Side-chain replacements in a nanobody against an HxlR-type protein

Target, an HTH hxlR-type domain-containing protein from Alphaproteobacteria: MKDATPTTRPWADPVTGQCPVADTLRILGGKHGPKILHCLTAGERHFLELQREMEGVSRKVLRAQLKDFEESGMVARTPKGDARQRVGYSLTRKGAALGDILGQLYDWQQTFG

Starting nanobody: QVQLVETGGGLVQAGGSLRLSCAASGSNVEYLALGWFRQAPGKEREFVATISSVLGTTYYADSVKGRFTISRDNGKNMVYLQMHSLKPEDTAIYYCAALGAWILRRVEGVDYWGQGTQVTVSS

Computed backbone of the complex, before any changes:
């Protein structure tokens, strides 16, 4: 079989110098990010539902992490417009794809750890 | 609420083929992993195959690798299990499953179960 060697193996974006893998890990970094994505794999959650599922997290910390996920496109924030003025949080397609990758990371750890 | 409806089970001779189908419906189902588990008489329910929601990553039990293929049509919310080279030990009730957790190869990861479809492989 003929060798189809790639011309480059970039680690980072050649224009910005930033590694997108490292950027993604930074967004996930802290102890709460993976837990939020885990909770949302089962469907939409309101803010207080998420807080109750995430033992010990303050509202300030949870709101900041959800804002980061919203700005990075991992989570969609949907005001419900009901009498309780609740806001729903759900995974975007991008966030769900990241969840699939985290499932592979989980499996990797269960296999080799 | 997620509902899962299996079809395609039946009686087949050893060496034969079957294709199982599962129609998934409900809120957020397009972001759940889907898959198949089976339960032979007198045995515990066991993992067969799963496919992740967006990236389509597939997982197979060692006993079915190379013989079974899982696939997914997100436009129709369908998951399929194509089974070839069937053996009598494949005889079981096959359950469609939806998994919202990261545990994709064990019953503990299943959030929703279908009703099951019987597959019988005669020798």
């Amino acid at each position: 079989m003929k060798d189809a060697t790639p011309t480059t193996r970039p680690w980072a974006d050649p224009v910005t110098g930033q590694c997108p893998v490292a950027d993604t890990l930074r967004i996930l970094g802290g102890k709460h990010g993976p837990k939020i994505l885990h909770c949302l794999t089962a469907g939409e959650r309101h803010f207080l539902e998420l807080q109750r599922e995430m033992e010990g997290v303050s509202r300030k910390v949870l709101r900041a992490q959800l804002k980061d996920f919203e700005e990075s496109g991992m989570v969609a924030r949907t005001p419900k417009g009901d009498a309780r003025q609740r806001v729903g949080y759900s995974l975007t397609r991008k966030g769900a794809a990241l969840g699939d990758i985290l499932g592979q990371l989980y499996d990797w750890q269960q296999t080799f750890g | 609420q997620v509902q899962l409806v299996e079809t395609g089970g039946g009686l087949v001779q050893a060496g034969g083929s079957l294709r199982l189908s599962c129609a998934a419906s409900g809120s957020n189902v397009e972001y759940l992993a889907l898959g198949w588990f089976r339960q032979a008489p007198g045995k515990e329910r066991e993992f067969v195959a799963t496919i992740s929601s967006v990236l389509g990553t597939t997982y197979y039990a060692d006993s079915v690798k190379g013989r079974f293929t899982i696939s997914r049509d997100n436009g129709k919310n369908m998951v399929y299990l194509q089974m070839h080279s069937l053996k009598p030990e494949d005889t079981a009730i096959y359950y469609c499953a939806a998994l919202g957790a990261w545990i994709l190869r064990r019953v503990e990861g299943v959030d929703y179960w279908g009703q099951g479809t019987q597959v019988t492989v005669s020798s």

The site is mostly helical. It comprises target Pro34, Leu37, His38 and Thr41, the loop residue Gly43, and a stretch from Arg93 to Asp107. Residues are numbered sequentially along each chain, not by an antibody convention. All structures and binding outcomes here are computer predictions, not measurements. Each variant is compared with its parent, the best design so far.

1. The first variant changes nanobody tryptophan 102 to phenylalanine and arginine 105 to glutamine, both in CDR3. Trp102 lies against target Pro34, His38, Leu102, Gly103 and Tyr106 and hydrogen-bonds to the Gly99 backbone, while Arg105 forms a salt bridge with target Asp107. The result is a predicted loss, with no reliable bound structure. Phenylalanine lacks the indole NH and glutamine lacks the charge, so either could be responsible.

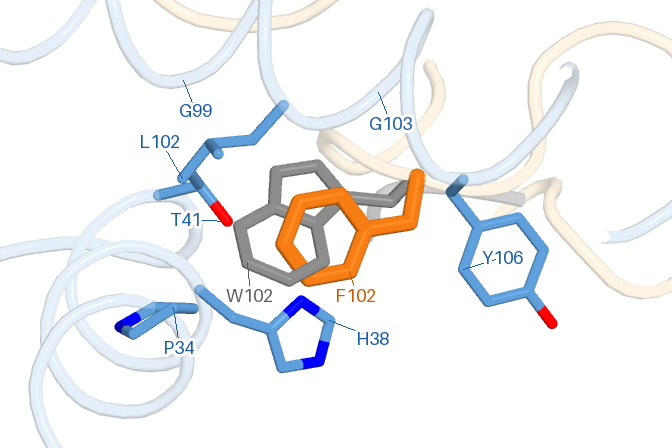
Tryptophan 102 to phenylalanine near target His38, Gly99 and Tyr106, with the old side chain gray, the new one orange and target residues blue. Only one of the repeated predictions is pictured each time, with dashes for its possible hydrogen bonds; the text counts only contacts that most of the models share.

2. In CDR2, serine 52 goes to leucine, serine 53 to threonine and tyrosine 59 to leucine. Both serines hydrogen-bond to target Asp100, and Tyr59 grazes target Gly103, Gln104 and Asp107. The set is predicted to be tolerated, and the parent stays. Leu52 rests on target Asp100 and Gln104, Thr53 bonds to Asp100 through the backbone, and Leu59 makes no lasting contact. Nanobody Leu104 gains contact with target Gly103, while nanobody Thr57 loses its bond to target Gln104. Added packing may offset the lost hydrogen bonds.

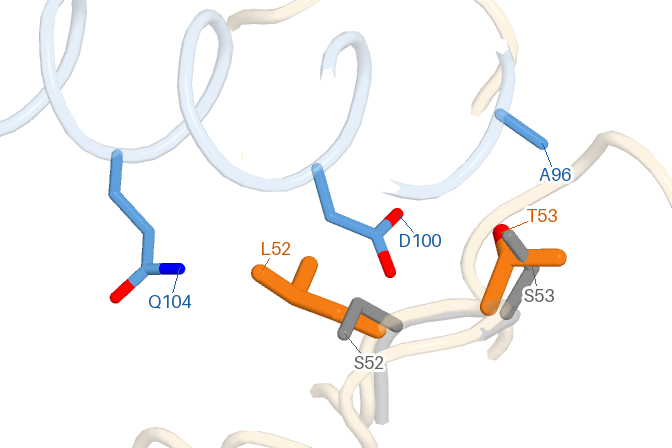
Serine 52 to leucine and serine 53 to threonine near target Ala96, Asp100 and Gln104.

3. This variant combines valine 54 to tryptophan, tyrosine 59 to asparagine and alanine 101 to tyrosine. Val54, in CDR2, sits against target Arg93, Ala96 and Ala97, with a backbone hydrogen bond to Asp100. Tyr59 is peripheral, and Ala101, in CDR3, only brushes target His38 and Thr41. A large predicted loss follows, and the placement is uncertain. Two small side chains have become bulky rings, which may crowd the target surface.

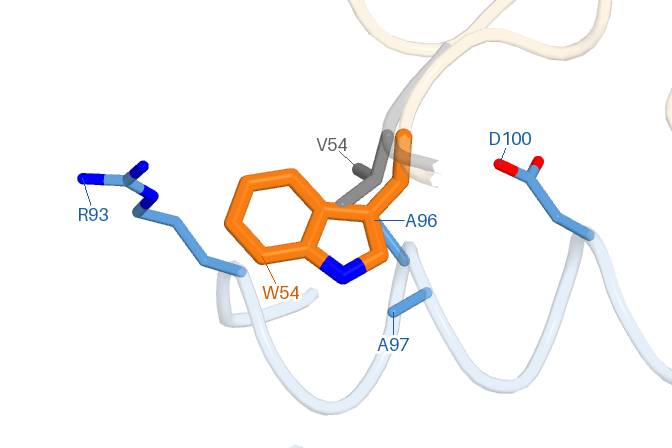
Valine 54 to tryptophan near target Arg93, Ala96, Ala97 and Asp100.

4. Tyrosine 31 goes to asparagine, serine 52 to phenylalanine and glycine 100 to glutamate. Tyr31, in CDR1, leans on target Arg93 and Ala96, Ser52 bonds to target Asp100, and the backbone of Gly100, in CDR3, bonds to target Thr41. The combination is predicted to be damaging and gives no dependable complex. Removing the CDR1 ring may cost packing, and a side chain on the glycine may disturb a close backbone approach.

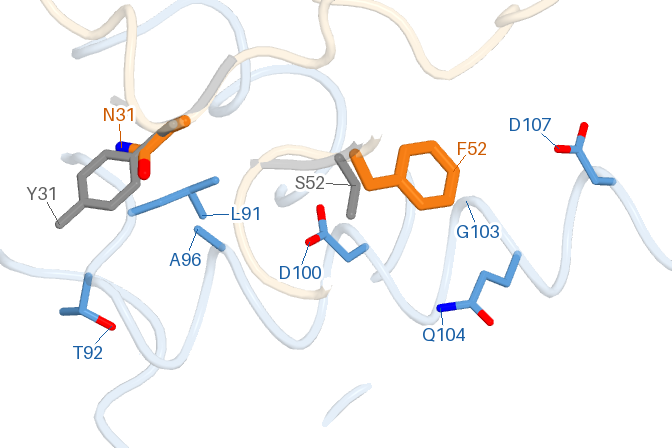
Tyrosine 31 to asparagine and serine 52 to phenylalanine near target Ala96, Asp100 and Gln104.

5. The replacements are tyrosine 59 to serine and arginine 105 to tyrosine. The old tyrosine touches the target only lightly, whereas the arginine pairs with target Asp107. The outcome is a predicted loss, without a trustworthy structure. As in variant 1, the positive charge facing that aspartate is gone, a plausible cause, though not an isolated one.

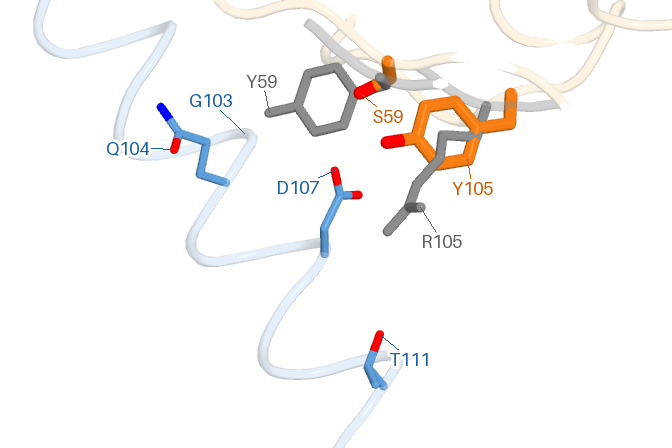
Arginine 105 to tyrosine and tyrosine 59 to serine near target Gln104 and Asp107.

6. Valine 54 goes to phenylalanine, glycine 100 to serine and isoleucine 103 to leucine. Val54 covers target Arg93, Ala96 and Ala97, Gly100 bonds to target Thr41, and Ile103, in CDR3, rests on target Tyr106. These replacements are predicted to be damaging, and the new contacts cannot be established. Target alanines let a partner come close to the helix, so a ring may fit less well there than valine.

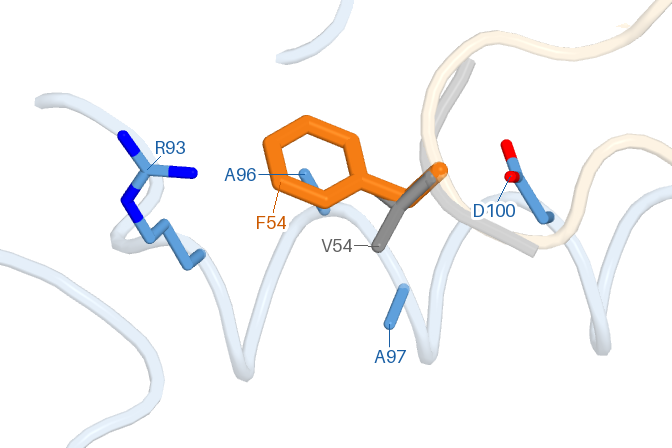
Valine 54 to phenylalanine near target Arg93, Ala96, Ala97 and Asp100.

7. Serine 52 to lysine is paired with tryptophan 102 to leucine. The serine bonds to target Asp100, and the tryptophan spans the patch between target His38 and Tyr106. The predicted loss is large, and no convincing binding mode emerges. Lysine could in principle pair with the aspartate, but leucine offers neither the indole's broad face nor its hydrogen bond to target Gly99.

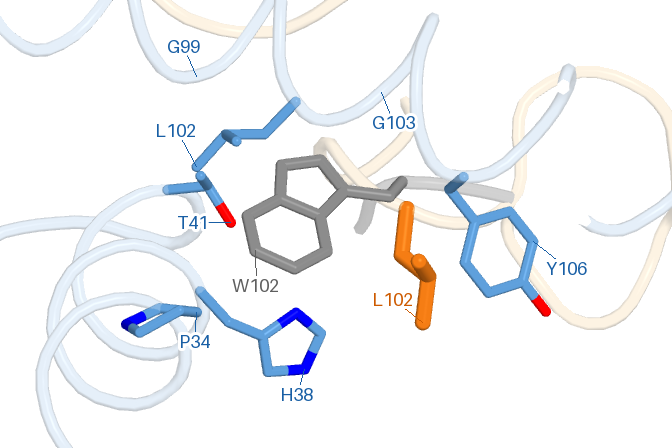
Tryptophan 102 to leucine, overlaid on the parent's pose, near target His38, Gly99 and Tyr106.

8. Here serine 52 goes to asparagine, isoleucine 103 to tyrosine and arginine 106 to histidine. Ser52 bonds to target Asp100. In CDR3, Ile103 lies on target Tyr106, which nanobody Arg106 just reaches. The variant shows a predicted loss. Its position on the target is uncertain, so contacts offer no explanation.

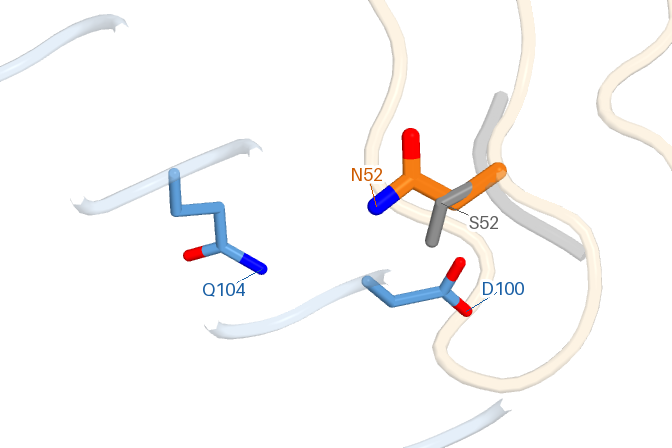
Serine 52 to asparagine near target Asp100 and Gln104.

9. In CDR2, serine 53 goes to valine and threonine 57 to phenylalanine. Ser53 hydrogen-bonds to target Asp100, and Thr57 both touches and hydrogen-bonds to target Gln104. The pair brings a large predicted gain and becomes the parent. Val53 bonds to Asp100 through the backbone, and Phe57 spreads across target Asp100, Ile101 and Gln104. Nanobody Tyr59 now hydrogen-bonds to Gln104, while nanobody Tyr31 leaves target Ala96. The ring probably buries more nonpolar surface while Tyr59 takes over threonine's polar role, although Val53 may share the credit.

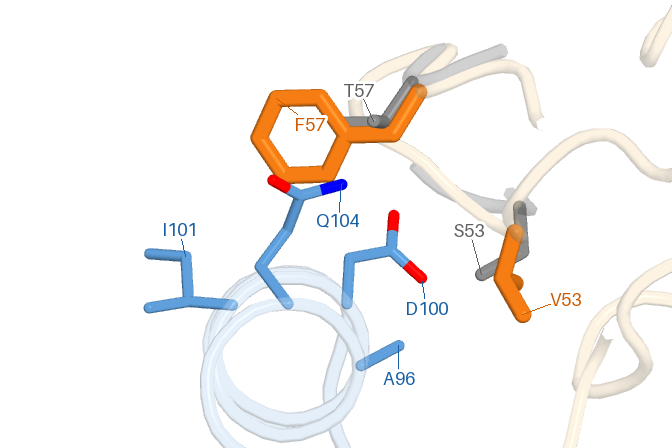
Threonine 57 to phenylalanine and serine 53 to valine near target Asp100, Ile101 and Gln104.

10. With Val53 and Phe57 in place, serine 52 goes to lysine, phenylalanine 57 to tyrosine and tyrosine 59 to proline. Ser52 bonds to target Asp100, Phe57 covers target Asp100, Ile101 and Gln104, and Tyr59 bonds to Gln104 and lies against target Asp107. This is predicted to be severely damaging, with no credible complex. Proline cannot make tyrosine's hydrogen bond and may distort the strand, and the other replacements could add to the cost.

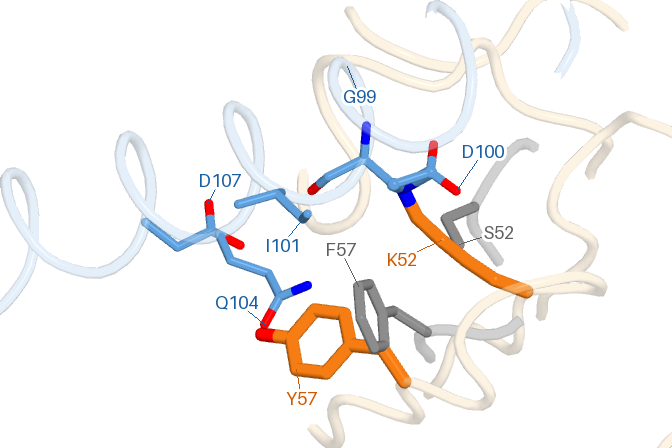
Phenylalanine 57 to tyrosine and serine 52 to lysine near target Asp100, Ile101 and Gln104.

11. Serine 52 goes to glycine, leucine 55 to proline and tyrosine 59 to histidine. Ser52 and Tyr59 bond to target Asp100 and Gln104, respectively. Leu55, in CDR2, nestles against target Ala97, Asp100 and Ile101 and bonds to Asp100 through the backbone. A large predicted loss results, leaving the pose unresolved. Proline has no backbone NH to offer the aspartate, which is one possible cause.

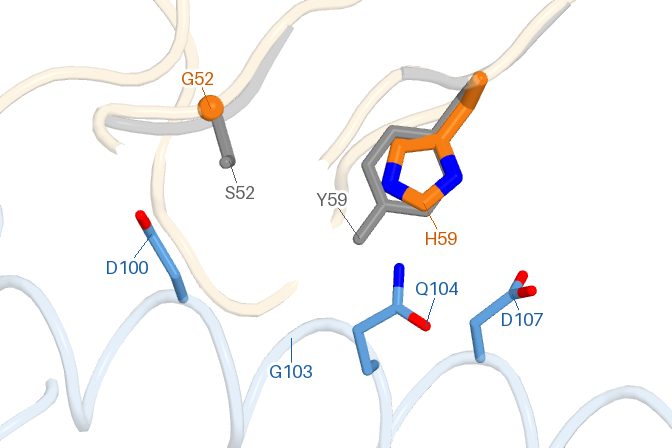
Tyrosine 59 to histidine and serine 52 to glycine, overlaid on the parent's pose, near target Asp100, Gln104 and Asp107.

12. This variant has serine 52 to aspartate, leucine 55 to methionine and phenylalanine 57 to tyrosine. All three old residues touch target Asp100, and the last two also touch target Ile101. The set is predicted to be strongly damaging, and no reliable contacts can be assigned. A new carboxylate beside Asp100 would be expected to repel it, and the added hydroxyl may suit the nonpolar isoleucine poorly.

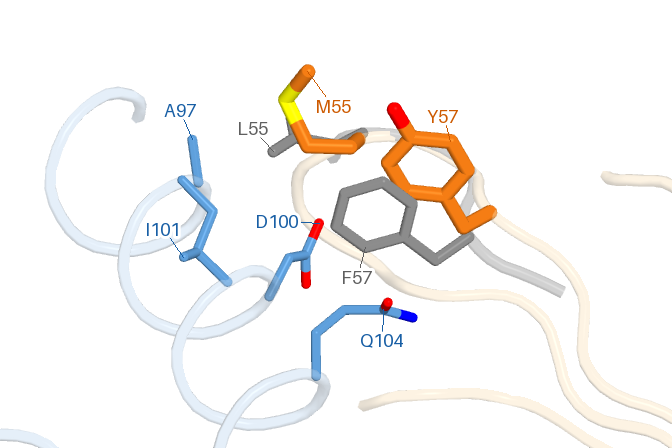
Phenylalanine 57 to tyrosine and leucine 55 to methionine, overlaid on the parent's pose, near target Ala97, Asp100 and Ile101.

13. Serine 52 goes to alanine, valine 53 to proline and isoleucine 103 to methionine. Ser52 and the Val53 backbone hydrogen-bond to target Asp100, and Ile103 rests on target Tyr106. The combination is predicted to be advantageous and becomes the parent. Ala52 and Pro53 lie against Asp100 without those bonds, and Met103 stays on Tyr106. Nanobody Tyr31 trades a contact with target Leu91 for one with Ala96, and nanobody Arg105 adds packing against target Asp107. Proline may stiffen CDR2, or flexible methionine may fit the tyrosine ring better, but the contacts do not settle which replacement helps.

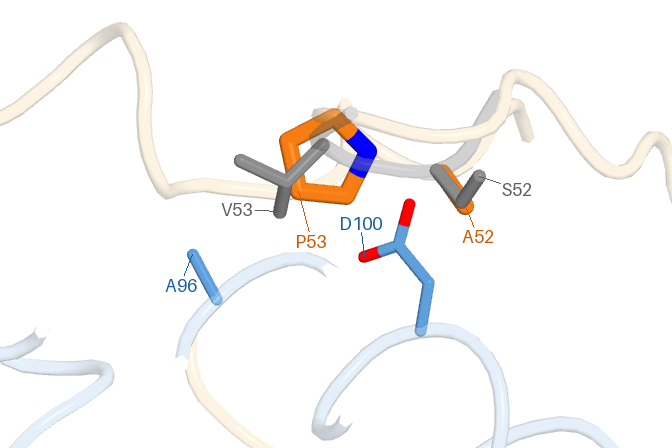
Serine 52 to alanine and valine 53 to proline near target Ala96 and Asp100.

14. In this parent, phenylalanine 57 goes to threonine and tryptophan 102 to glycine. Phe57 covers target Asp100, Ile101 and Gln104. Trp102 now contacts target Leu37, His38, Leu102, Gly103 and Tyr106, still bonding to the Gly99 backbone. The variant suffers a large predicted loss and has no well-defined pose. Removing both rings probably strips much of the buried surface from CDR2 and CDR3.

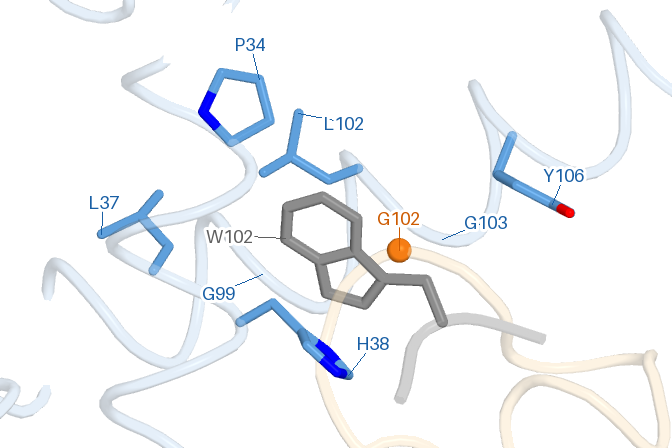
Tryptophan 102 to glycine near target Leu37, His38, Gly99 and Tyr106.

15. Leucine 55 to glutamine accompanies tyrosine 59 to phenylalanine. Leu55 sits against target Ala97, Asp100 and Ile101, and Tyr59 hydrogen-bonds to target Gln104 and touches Asp107. The predicted loss is again large, with the placement in doubt. Glutamine would bring a polar amide to a largely nonpolar patch, and phenylalanine lacks the hydroxyl that probably bonds to Gln104.

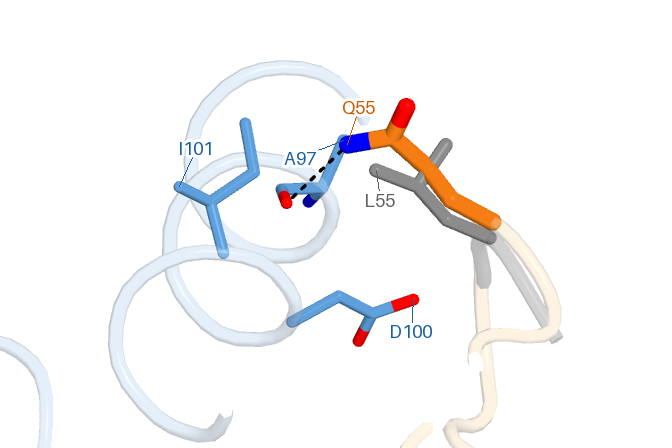
Leucine 55 to glutamine near target Ala97, Asp100 and Ile101.

16. Tyrosine 31 goes to valine, alanine 52 to glycine and valine 54 to lysine. Tyr31 touches target Ala96, Ala52 touches target Asp100, and Val54 lies on target Arg93, Ala96 and Ala97. Together they are predicted to be highly damaging, and no dependable structure results. Lysine would put a positive charge near Arg93, while the two smaller residues may give up packing.

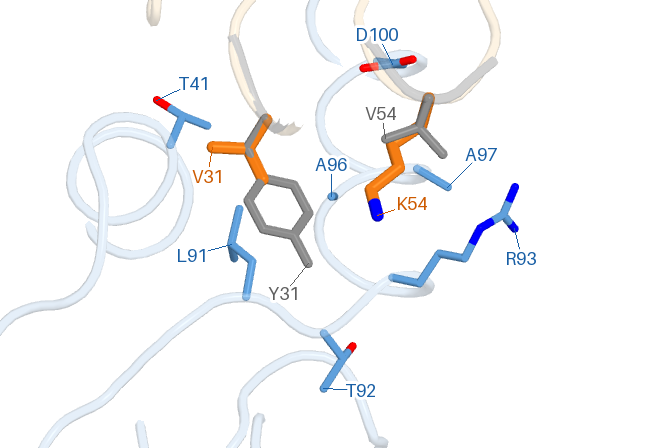
Valine 54 to lysine and tyrosine 31 to valine, overlaid on the parent's pose, near target Arg93, Ala96 and Ala97.

The best design is variant 13, which carries Ala52, Pro53, Phe57 and Met103. It represents a large predicted gain over the start, and its modelled interface is moderately confident.

Final nanobody: QVQLVETGGGLVQAGGSLRLSCAASGSNVEYLALGWFRQAPGKEREFVATIAPVLGFTYYADSVKGRFTISRDNGKNMVYLQMHSLKPEDTAIYYCAALGAWMLRRVEGVDYWGQGTQVTVSS

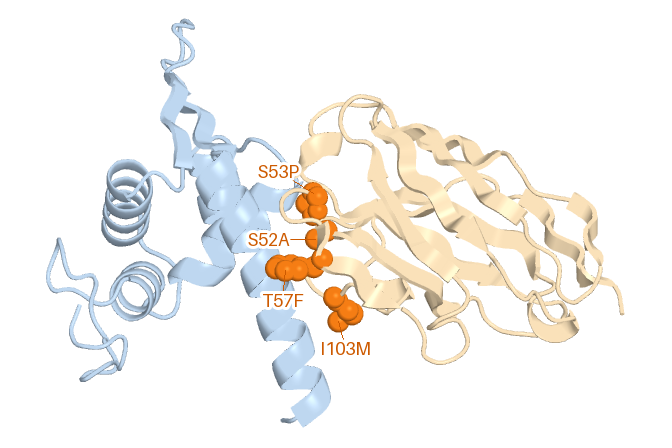
The final complex, with the target pale blue, the nanobody pale orange and side chains that differ from the start as orange spheres.

Because every variant combines replacements, the preferences at single positions are inferences. In CDR2, the predictions favor nonpolar side chains around target Asp100: compact Val54 on target Ala96 and Ala97, Leu55 and Phe57 against target Ile101, and Ala52 with Pro53 beside the aspartate. Backbone bonds from nanobody positions 54 and 55 hold Asp100, so the original serine hydroxyls appear dispensable. Once Phe57 is present, Tyr59 is favored as the partner for target Gln104.

In CDR3, the predictions favor Trp102 between target His38 and Tyr106, with its bond to the Gly99 backbone, and Arg105 opposite target Asp107. They also favor Gly100 beside target Thr41 and methionine or isoleucine at 103 against Tyr106. In CDR1, Tyr31 supplies a ring near target Ala96. The changes to avoid, on these predictions, are shrinking nanobody Trp102, neutralizing Arg105, placing bulk or charge at 54, placing charge at 52, and disturbing Leu55 or Phe57.